Target, the ribonuclease VapC from Methylobacteriaceae: MTGLLFFDTNLLIYAMDPRDPTRRAASMALIGQARTLRRLVVSPQILNECYRVLVHRLRLADAPSAARYLSAFHGACTAPLDVDTHRSAIELEARHGLSWWDSLAVASALQARCDHFVSEDLNDGQAIEALTVVNPFTWNARARLALI

Starting binder, a 70-residue minibinder: SSSLRKLAKFLFNFFLSFLESLDAVDAIAAASSDEDETESSIASLYKKFDEDLEEFDAENADDVDDDDDF

The two are predicted to dock like this:
């Protein structure tokens, strides 16, 4: 098996969003596969952003339901969010021109030594330091992530 | 919003149950050395998961399009 896969907030949201069945089904499968292989990584930022979107922005869940869902990811929440993460994010933003919140997530993923950053919002195939970005909704994403 | 929330609630329960089933098969495999039976059990879980989800999507396609919040 290969390295760790950092999942962006949108993957956790799409898995629960009935409005886009294609992205929902793909996200559910990717989460399940990465979890079974113990390769799934998130950070506290991802959990917090997902809660805000599900409960307050999209209103797909009440707080107890969102809390139960997100608790399933606590064991995968191994990427840090500390002062070193913050410092690294500042450097990554300057060096790579990412948005602040993407820079912070990428910093967490690098500190956890992830090989891939699974995100629709960043450029597919982009190398950011030791990370390779994979858009999970491209035709060959699962092969590139070794999740088939 | 209420219709979409009902669909999302089903997906929450369905997906969490699926993840718990995968964890349970993995825990049994760790206690035994039968990796081939474990792979077959996981494959069966994914097959049923896909079938149930396709049925859900077919039964609820119209409800998704009618939500006033979106």
């Amino acid at each position: 098996m290969t390295g760790l896969l950092f999942f962006d907030t949108n993957l956790l949201i799409y898995a629960m969003d009935p409005r886009d069945p294609t992205r929902r089904a793909a996200s559910m499968a990717l989460i399940g596969q990465a979890r079974t292989l113990r390769r799934l990584v998130v950070s506290p930022q991802i959990l917090n952003e997902c809660y805000r979107v599900l409960v307050h922005r999209l209103r797909l869940a009440d707080a107890p339901s969102a809390a139960r869902y997100l608790s399933a990811f606590h064991g995968a929440c191994t990427a840090p969010l500390d002062v070193d993460t913050h410092r690294s994010a500042i450097e990554l933003e300057a060096r790579h021109g990412l948005s602040w919140w993407d820079s912070l997530a990428v910093a967490s993923a690098l500190q956890a030594r992830c090989d891939h950053f699974v995100s629709e919002d960043l450029n597919d195939g982009q190398a950011i330091e030791a990370l390779t970005v994979v858009n999970p909704f491209t035709w060959n994403a699962r092969a590139r992530l070794a999740l088939i | 919003s209420s219709s979409l929330r009902k669909l999302a609630k089903f997906l929450f329960n369905f997906f969490l149950s699926f993840l718990e089933s995968l964890d349970a098969v993995d825990a049994i495999a760790a206690a035994s050395s039968d990796e081939d039976e474990t792979e077959s059990s996981i494959a069966s879980l994914y097959k049923k998961f896909d079938e149930d989800l396709e049925e859900f999507d077919a039964e609820n396609a119209d409800d998704v399009d009618d939500d006033d919040d979106f």

The site is a largely helical face of the target. Met16, Met28, Ile31 and Tyr69 offer nonpolar surface, bordered by Arg24, Arg35 and Arg68 and by loops carrying Pro18 and Leu60. The binder lays its first helix across this face, and its second helix adds contacts along one side. All structures and binding effects here are computed, not measured, and may be mistaken. Each mutant is compared with the parent sequence, meaning the most favorable design up to that point.

For p.Asp26Asn + p.Leu53Ile + p.Phe56Leu, predicted affinity is compromised. In the parent, Asp26 forms a salt bridge with target Arg38, Leu53 rests on target Met28, and Phe56 grazes target Arg24. The edits remove a charge and reshape nonpolar side chains, but the mutant cannot be placed reliably on the target, so the cause stays open. The parent is kept.

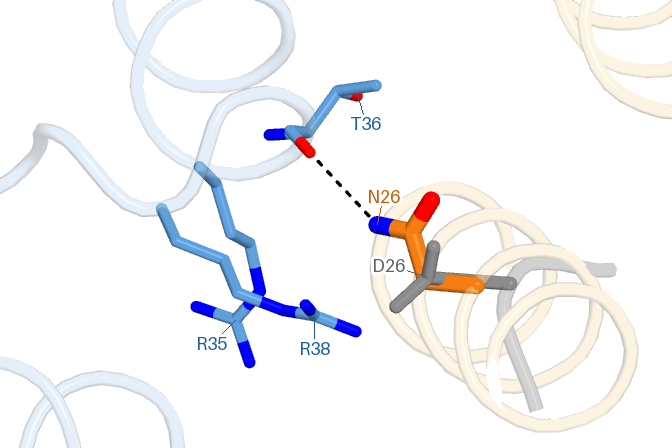
The p.Asp26Asn edit near target Arg35, Thr36 and Arg38, with the old side chain gray, the new one orange and target residues blue. Here and below, any dashes link polar atoms that lie close in one sampled model; only those that persist from model to model count as bonds in the text.

The interaction made by p.Ala8Glu + p.Leu11Ala + p.Phe70Trp is predicted to lose much of the parent's strength. Ala8 lies against target Leu60, Leu11 reaches target Pro18, Arg24 and Met28, and Phe70 only brushes target Leu58. No dependable complex emerges. Putting a charge beside a leucine and cutting Leu11 back to a methyl group could each spoil the nonpolar fit. The edits are discarded.

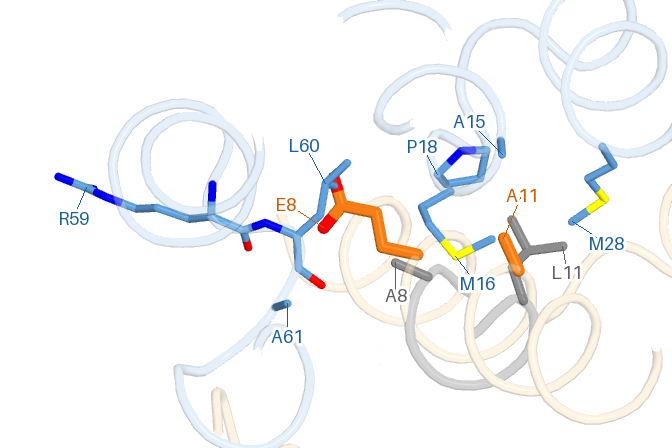
The p.Leu11Ala and p.Ala8Glu edits overlaid on the parent's pose, near target Pro18, Met28 and Leu60.

The expected outcome of p.Leu4Tyr + p.Arg5Asp + p.Phe56Gln is a large loss of binding. Leu4 sits among target Pro18, Arg19 and Leu60, while Arg5 hydrogen-bonds to the backbone of target Arg59. Tyrosine needs more room, aspartate cannot donate that bond, and glutamine replaces the ring near target Arg24. With the mutant's position uncertain, these remain possible explanations, and the parent stands.

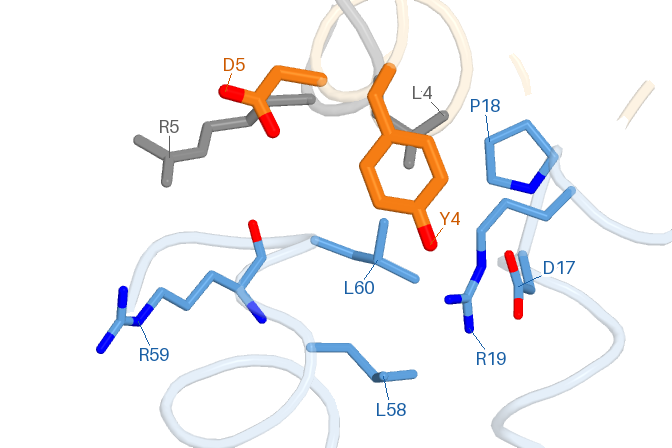
The p.Leu4Tyr and p.Arg5Asp edits overlaid on the parent's pose, near target Pro18, Arg19, Arg59 and Leu60.

Compared with the parent, p.Phe12Asn produces tighter predicted binding. Phe12 contacts target Met16, Leu54, Ala61 and Tyr69. Asparagine keeps Met16 and Tyr69 and adds a hydrogen bond to the backbone of target Ser65, although binder Leu4 slips off target Pro18. A smaller side chain may fit this space more comfortably than the ring, with the new bond offsetting the cost of burying an amide. This mutant becomes the parent.

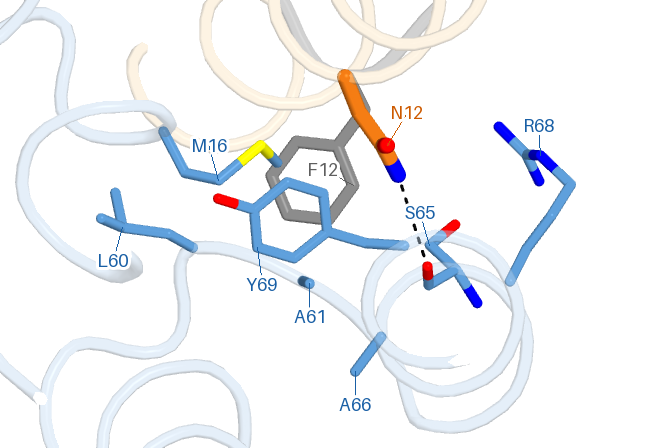
The p.Phe12Asn edit among target Met16, Ala61, Ser65 and Tyr69.

With p.Asp26Val, predicted affinity is improved. The salt bridge to target Arg38 gives way to a nonpolar contact with target Thr36. Binder Leu22 also reaches Thr36, and binder Tyr46 gains a hydrogen bond to the backbone of target Ala29. Salt bridges open to water often contribute little, so closer packing here may be worth more than the charge pair. Val26 is carried forward.

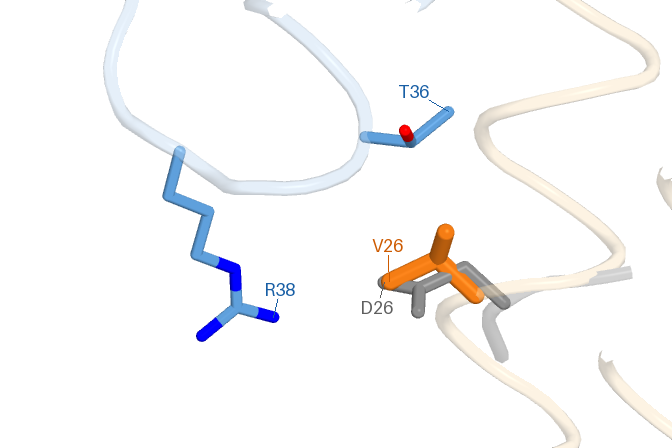
The p.Asp26Val edit beside target Thr36 and Arg38.

The p.Tyr46Phe mutant is predicted to keep about the strength of the parent. Without the hydroxyl, the hydrogen bonds to the backbone of target Ala29 and Gln33 disappear, and the ring settles against target Gly32 and Gln33. Binder Ile42 meets target Thr36 as Leu22 leaves it. The bonds appear dispensable, or the new packing compensates for them. Tyr46 stays.

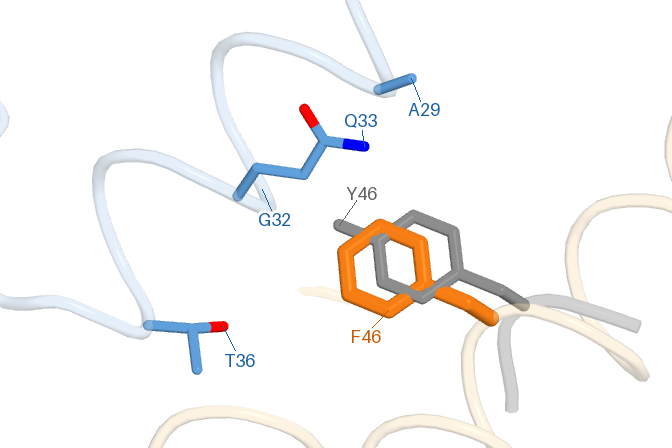
The p.Tyr46Phe edit near target Ala29, Gly32, Gln33 and Thr36.

For p.Leu19Ile + p.Leu22Tyr + p.Phe49Leu, the computed outcome is a severe loss of binding. In the parent, Leu19 leans on target Arg35, Leu22 on target Gly32 and Thr36, and Phe49 on target Met28. The mutant finds no well-defined placement. Glycine lets a neighboring helix approach closely, so a tyrosine facing Gly32 might wedge the helices apart, though that edit is not tested alone. None of these edits is kept.

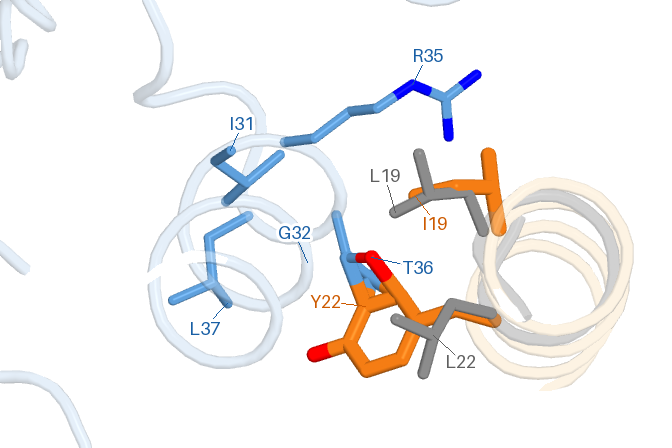
The p.Leu22Tyr and p.Leu19Ile edits near target Gly32, Arg35 and Thr36.

Relative to the parent, p.Arg5Lys + p.Ser41Ala + p.Tyr46Glu gives roughly equivalent predicted binding. Lys5 trades the hydrogen bond to target Arg59 for contact with target Ala61, and residue 41 stays clear of the target. Glu46 gives up the tyrosine's packing and hydrogen bonds, merely skimming target Gln33, which again suggests that position 46 bears little load. The parent is unchanged.

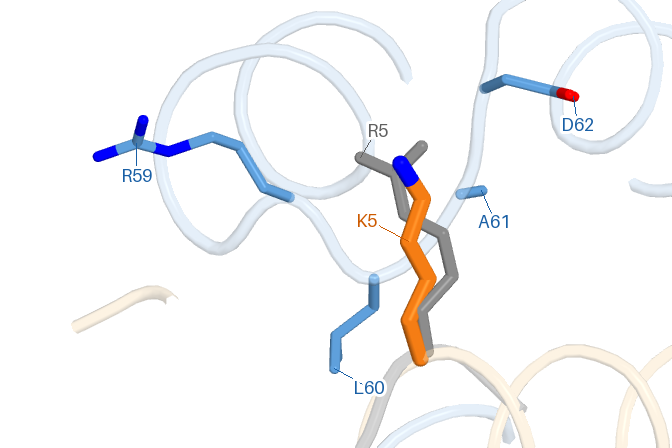
The p.Arg5Lys edit beside the target loop from Arg59 to Asp62.

For p.Arg5Tyr + p.Leu11Tyr + p.Val26Thr, predicted affinity is badly compromised. Tyr5 lies against target Leu60 and Ala61 and hydrogen-bonds to target Asp62, while Tyr11 keeps the leucine's partners and adds a hydrogen bond to target Arg24. However, Thr26 only grazes target Thr36, and binder Leu22, Leu53 and Asp57 lose touch with target Thr36, Met28 and Pro21, respectively. The larger rings may make their bonds at the expense of the overall fit. The mutant is set aside.

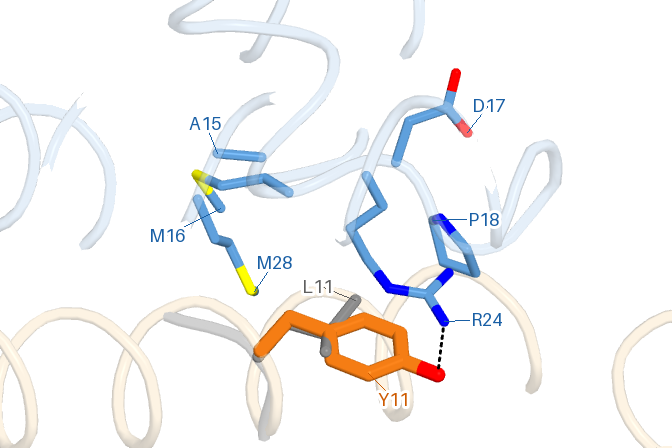
The p.Leu11Tyr edit near target Met16, Pro18, Arg24 and Met28.

The interaction made by p.Arg5Lys + p.Ala31Ile + p.Ile42Phe is expected to gain strength over the parent. Lys5 hovers by the target loop from Arg59 to Asp62, and binder residue 31 makes no lasting contact before or after. Phe42 reaches target Thr36, which the isoleucine does not, while Leu22 leaves that residue and binder Phe14 picks up target Met28. The added nonpolar contacts are a plausible cause, but no single edit can be credited. All three enter the parent.

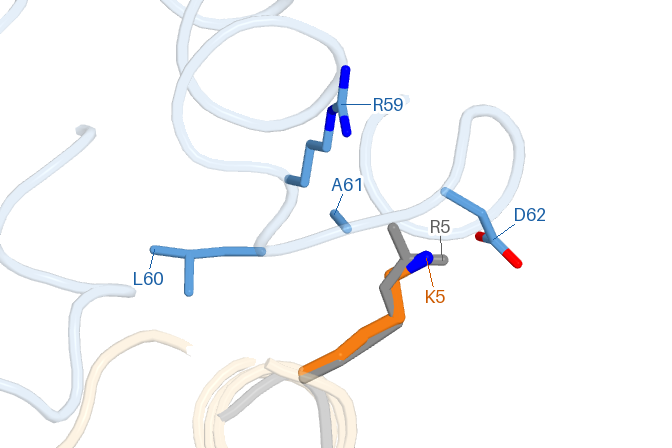
The p.Arg5Lys edit near target Arg59, Leu60, Ala61 and Asp62.

The predicted outcome of p.Asp65Glu is no real change in binding. Neither side chain engages the target, and the charge is conserved. Binder Lys5 moves against target Asp62, to no evident benefit. The edit is not adopted.

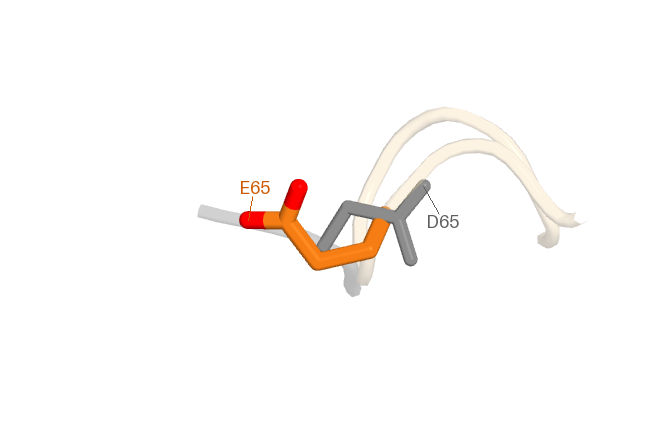
The p.Asp65Glu edit, with no target residue close enough to be drawn.

Against the parent, p.Asn12Ile + p.Tyr46Glu + p.Ala61Pro produces much looser predicted binding. Ile12 retains target Met16 and Tyr69 and touches Ser65 without the hydrogen bond. Glu46 bonds to target Gln33 but leaves Ala29. Binder residue 61 makes no steady contact, yet a proline there could disrupt the second helix, which would fit nearby Val64 losing target Pro18. Binder Phe15 also loses target Ala15. The parent is retained.

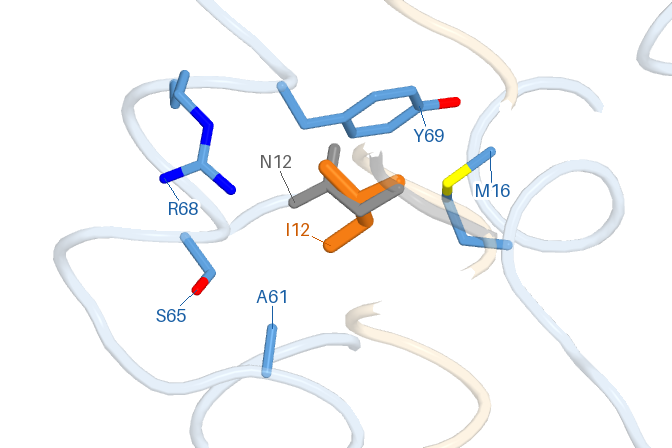
The p.Asn12Ile edit among target Met16, Ser65, Arg68 and Tyr69.

With p.Leu11Val, predicted affinity is severely compromised. Leu11 now nestles among target Met16, Pro18, Arg24 and Met28, whereas the valine mutant yields no trustworthy complex. Valine is shorter, branches next to the backbone and is less suited to a helix. Alanine and tyrosine here also belong to strongly disfavored mutants, suggesting that the pocket needs leucine's particular size and shape. Leu11 stays.

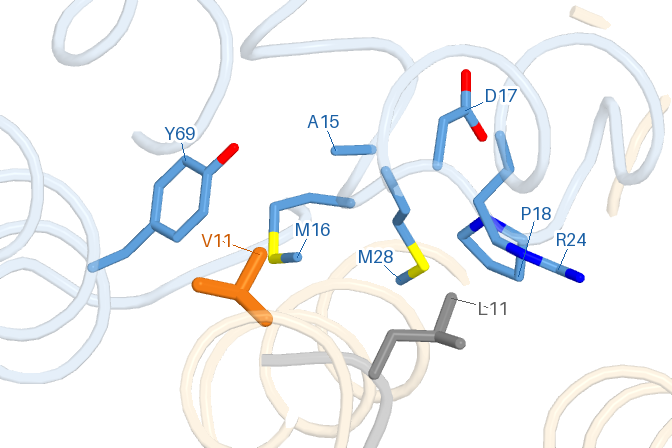
The p.Leu11Val edit overlaid on the parent's pose, near target Met16, Pro18, Arg24 and Met28.

The p.Glu35Leu mutant is predicted to lose a great deal of strength against the parent. Neither residue makes steady contact with the target, and the only contact lost is between binder Asp57 and target Pro21. The contacts do not explain so large an effect. Glu35 is kept.

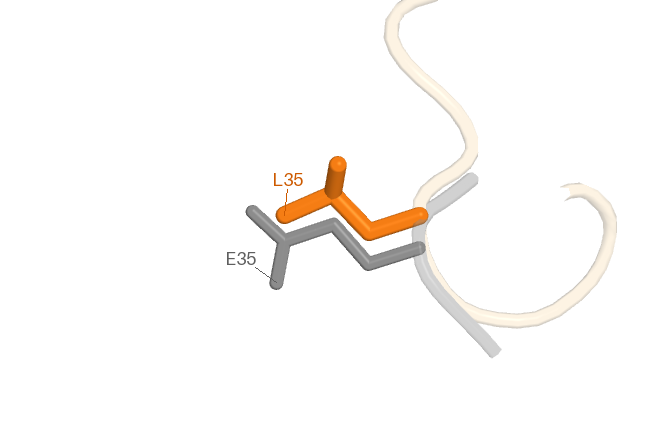
The p.Glu35Leu edit, with no target residue near enough to show.

The modelled outcome of p.Lys9Met + p.Asn12Ile + p.Phe49Leu is a gain in binding. Met9 reaches target Ser65, which the lysine does not. Ile12 exchanges its predecessor's hydrogen bond for a nonpolar fit against target Met16, Ser65 and Tyr69, and Leu49 preserves the contact with target Met28. Binder Leu4 regains target Pro18 and Lys5 settles on target Leu60, while Leu11 loses Met28 and Phe15 loses Ala15. Closer packing around Ser65 may account for the gain. Ile12 and Leu49 each appear earlier in disfavored combinations, which shows how poorly a group's result describes any one member. This mutant becomes the parent.

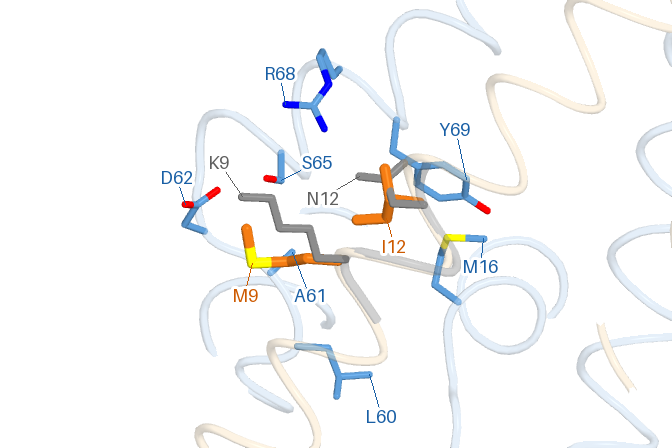
The p.Asn12Ile and p.Lys9Met edits near target Met16, Ser65 and Tyr69.

Compared with the parent, p.Leu16Phe + p.Ser41Ala + p.Asp50Gln gives looser predicted binding. Phe16 keeps target Arg68 and Tyr69 and extends to Ala72, Ala41 remains out of contact, and Gln50 just reaches target Ala25. Binder Phe15 shifts from target Met28 toward Phe73. Although binder Leu11 regains Met28, Val26 and Phe56 lose target Thr36 and Arg24. The larger ring may unsettle its neighbors, but its effect is not isolated. These edits are dropped.

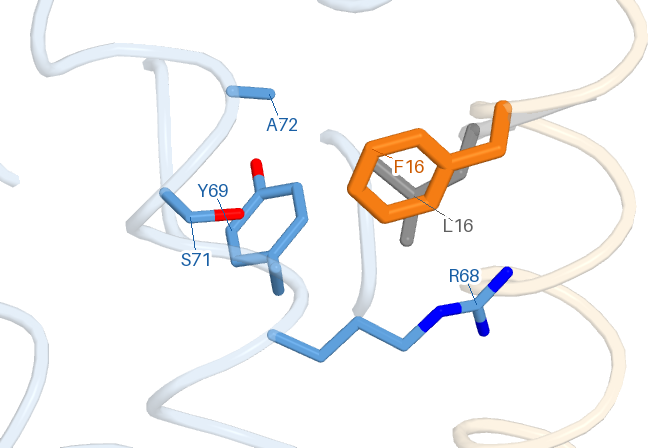
The p.Leu16Phe edit beside target Arg68, Tyr69 and Ala72.

The best design overall carries p.Arg5Lys + p.Lys9Met + p.Phe12Ile + p.Asp26Val + p.Ala31Ile + p.Ile42Phe + p.Phe49Leu. It is predicted to bind far better than the starting binder, and its interface is modelled with confidence.

Final binder: SSSLKKLAMFLINFFLSFLESLDAVVAIAAISSDEDETESSFASLYKKLDEDLEEFDAENADDVDDDDDF

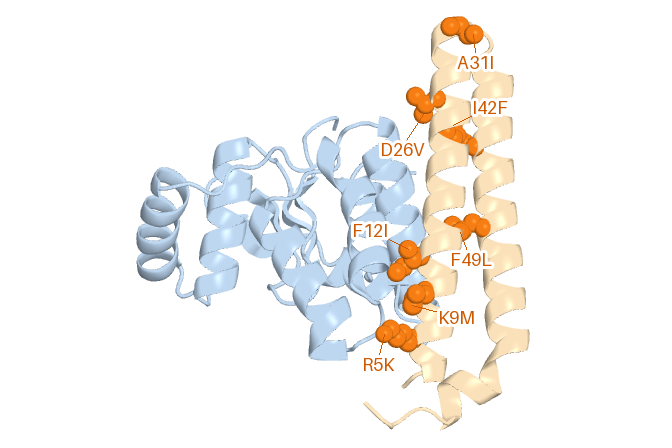
The whole final complex, with the target pale blue, the binder pale orange and side chains that differ from the start shown as orange spheres.

The predictions favor a binder whose first helix presents a closely fitted nonpolar stripe to this target. The clearest preference is for leucine at binder position 11, against target Met16, Pro18 and Arg24. Position 12 favors a medium-sized side chain facing target Met16, Ser65 and Tyr69, either asparagine or, in the company of Met9 and Leu49, isoleucine. Binder Phe15 and Leu16 complete the cover of target Tyr69, and Phe14, Phe15, Leu49 and Leu53 gather around target Met28. Near target Thr36, valine is preferred to aspartate at position 26, and phenylalanine is accommodated at 42. Salt bridges from binder Asp23 and Asp57 to target Arg35 and Arg24 persist but are untested, while position 46 tolerates varied chemistry.

The predictions argue against shortening Leu11, restoring phenylalanine at 12, or replacing binder Glu35 with leucine, even though it lies away from the target. On the weaker evidence of combined edits, they also discourage larger rings at binder positions 4, 11, 16 and 22, acidic residues at 5 and 8, and proline in the second helix.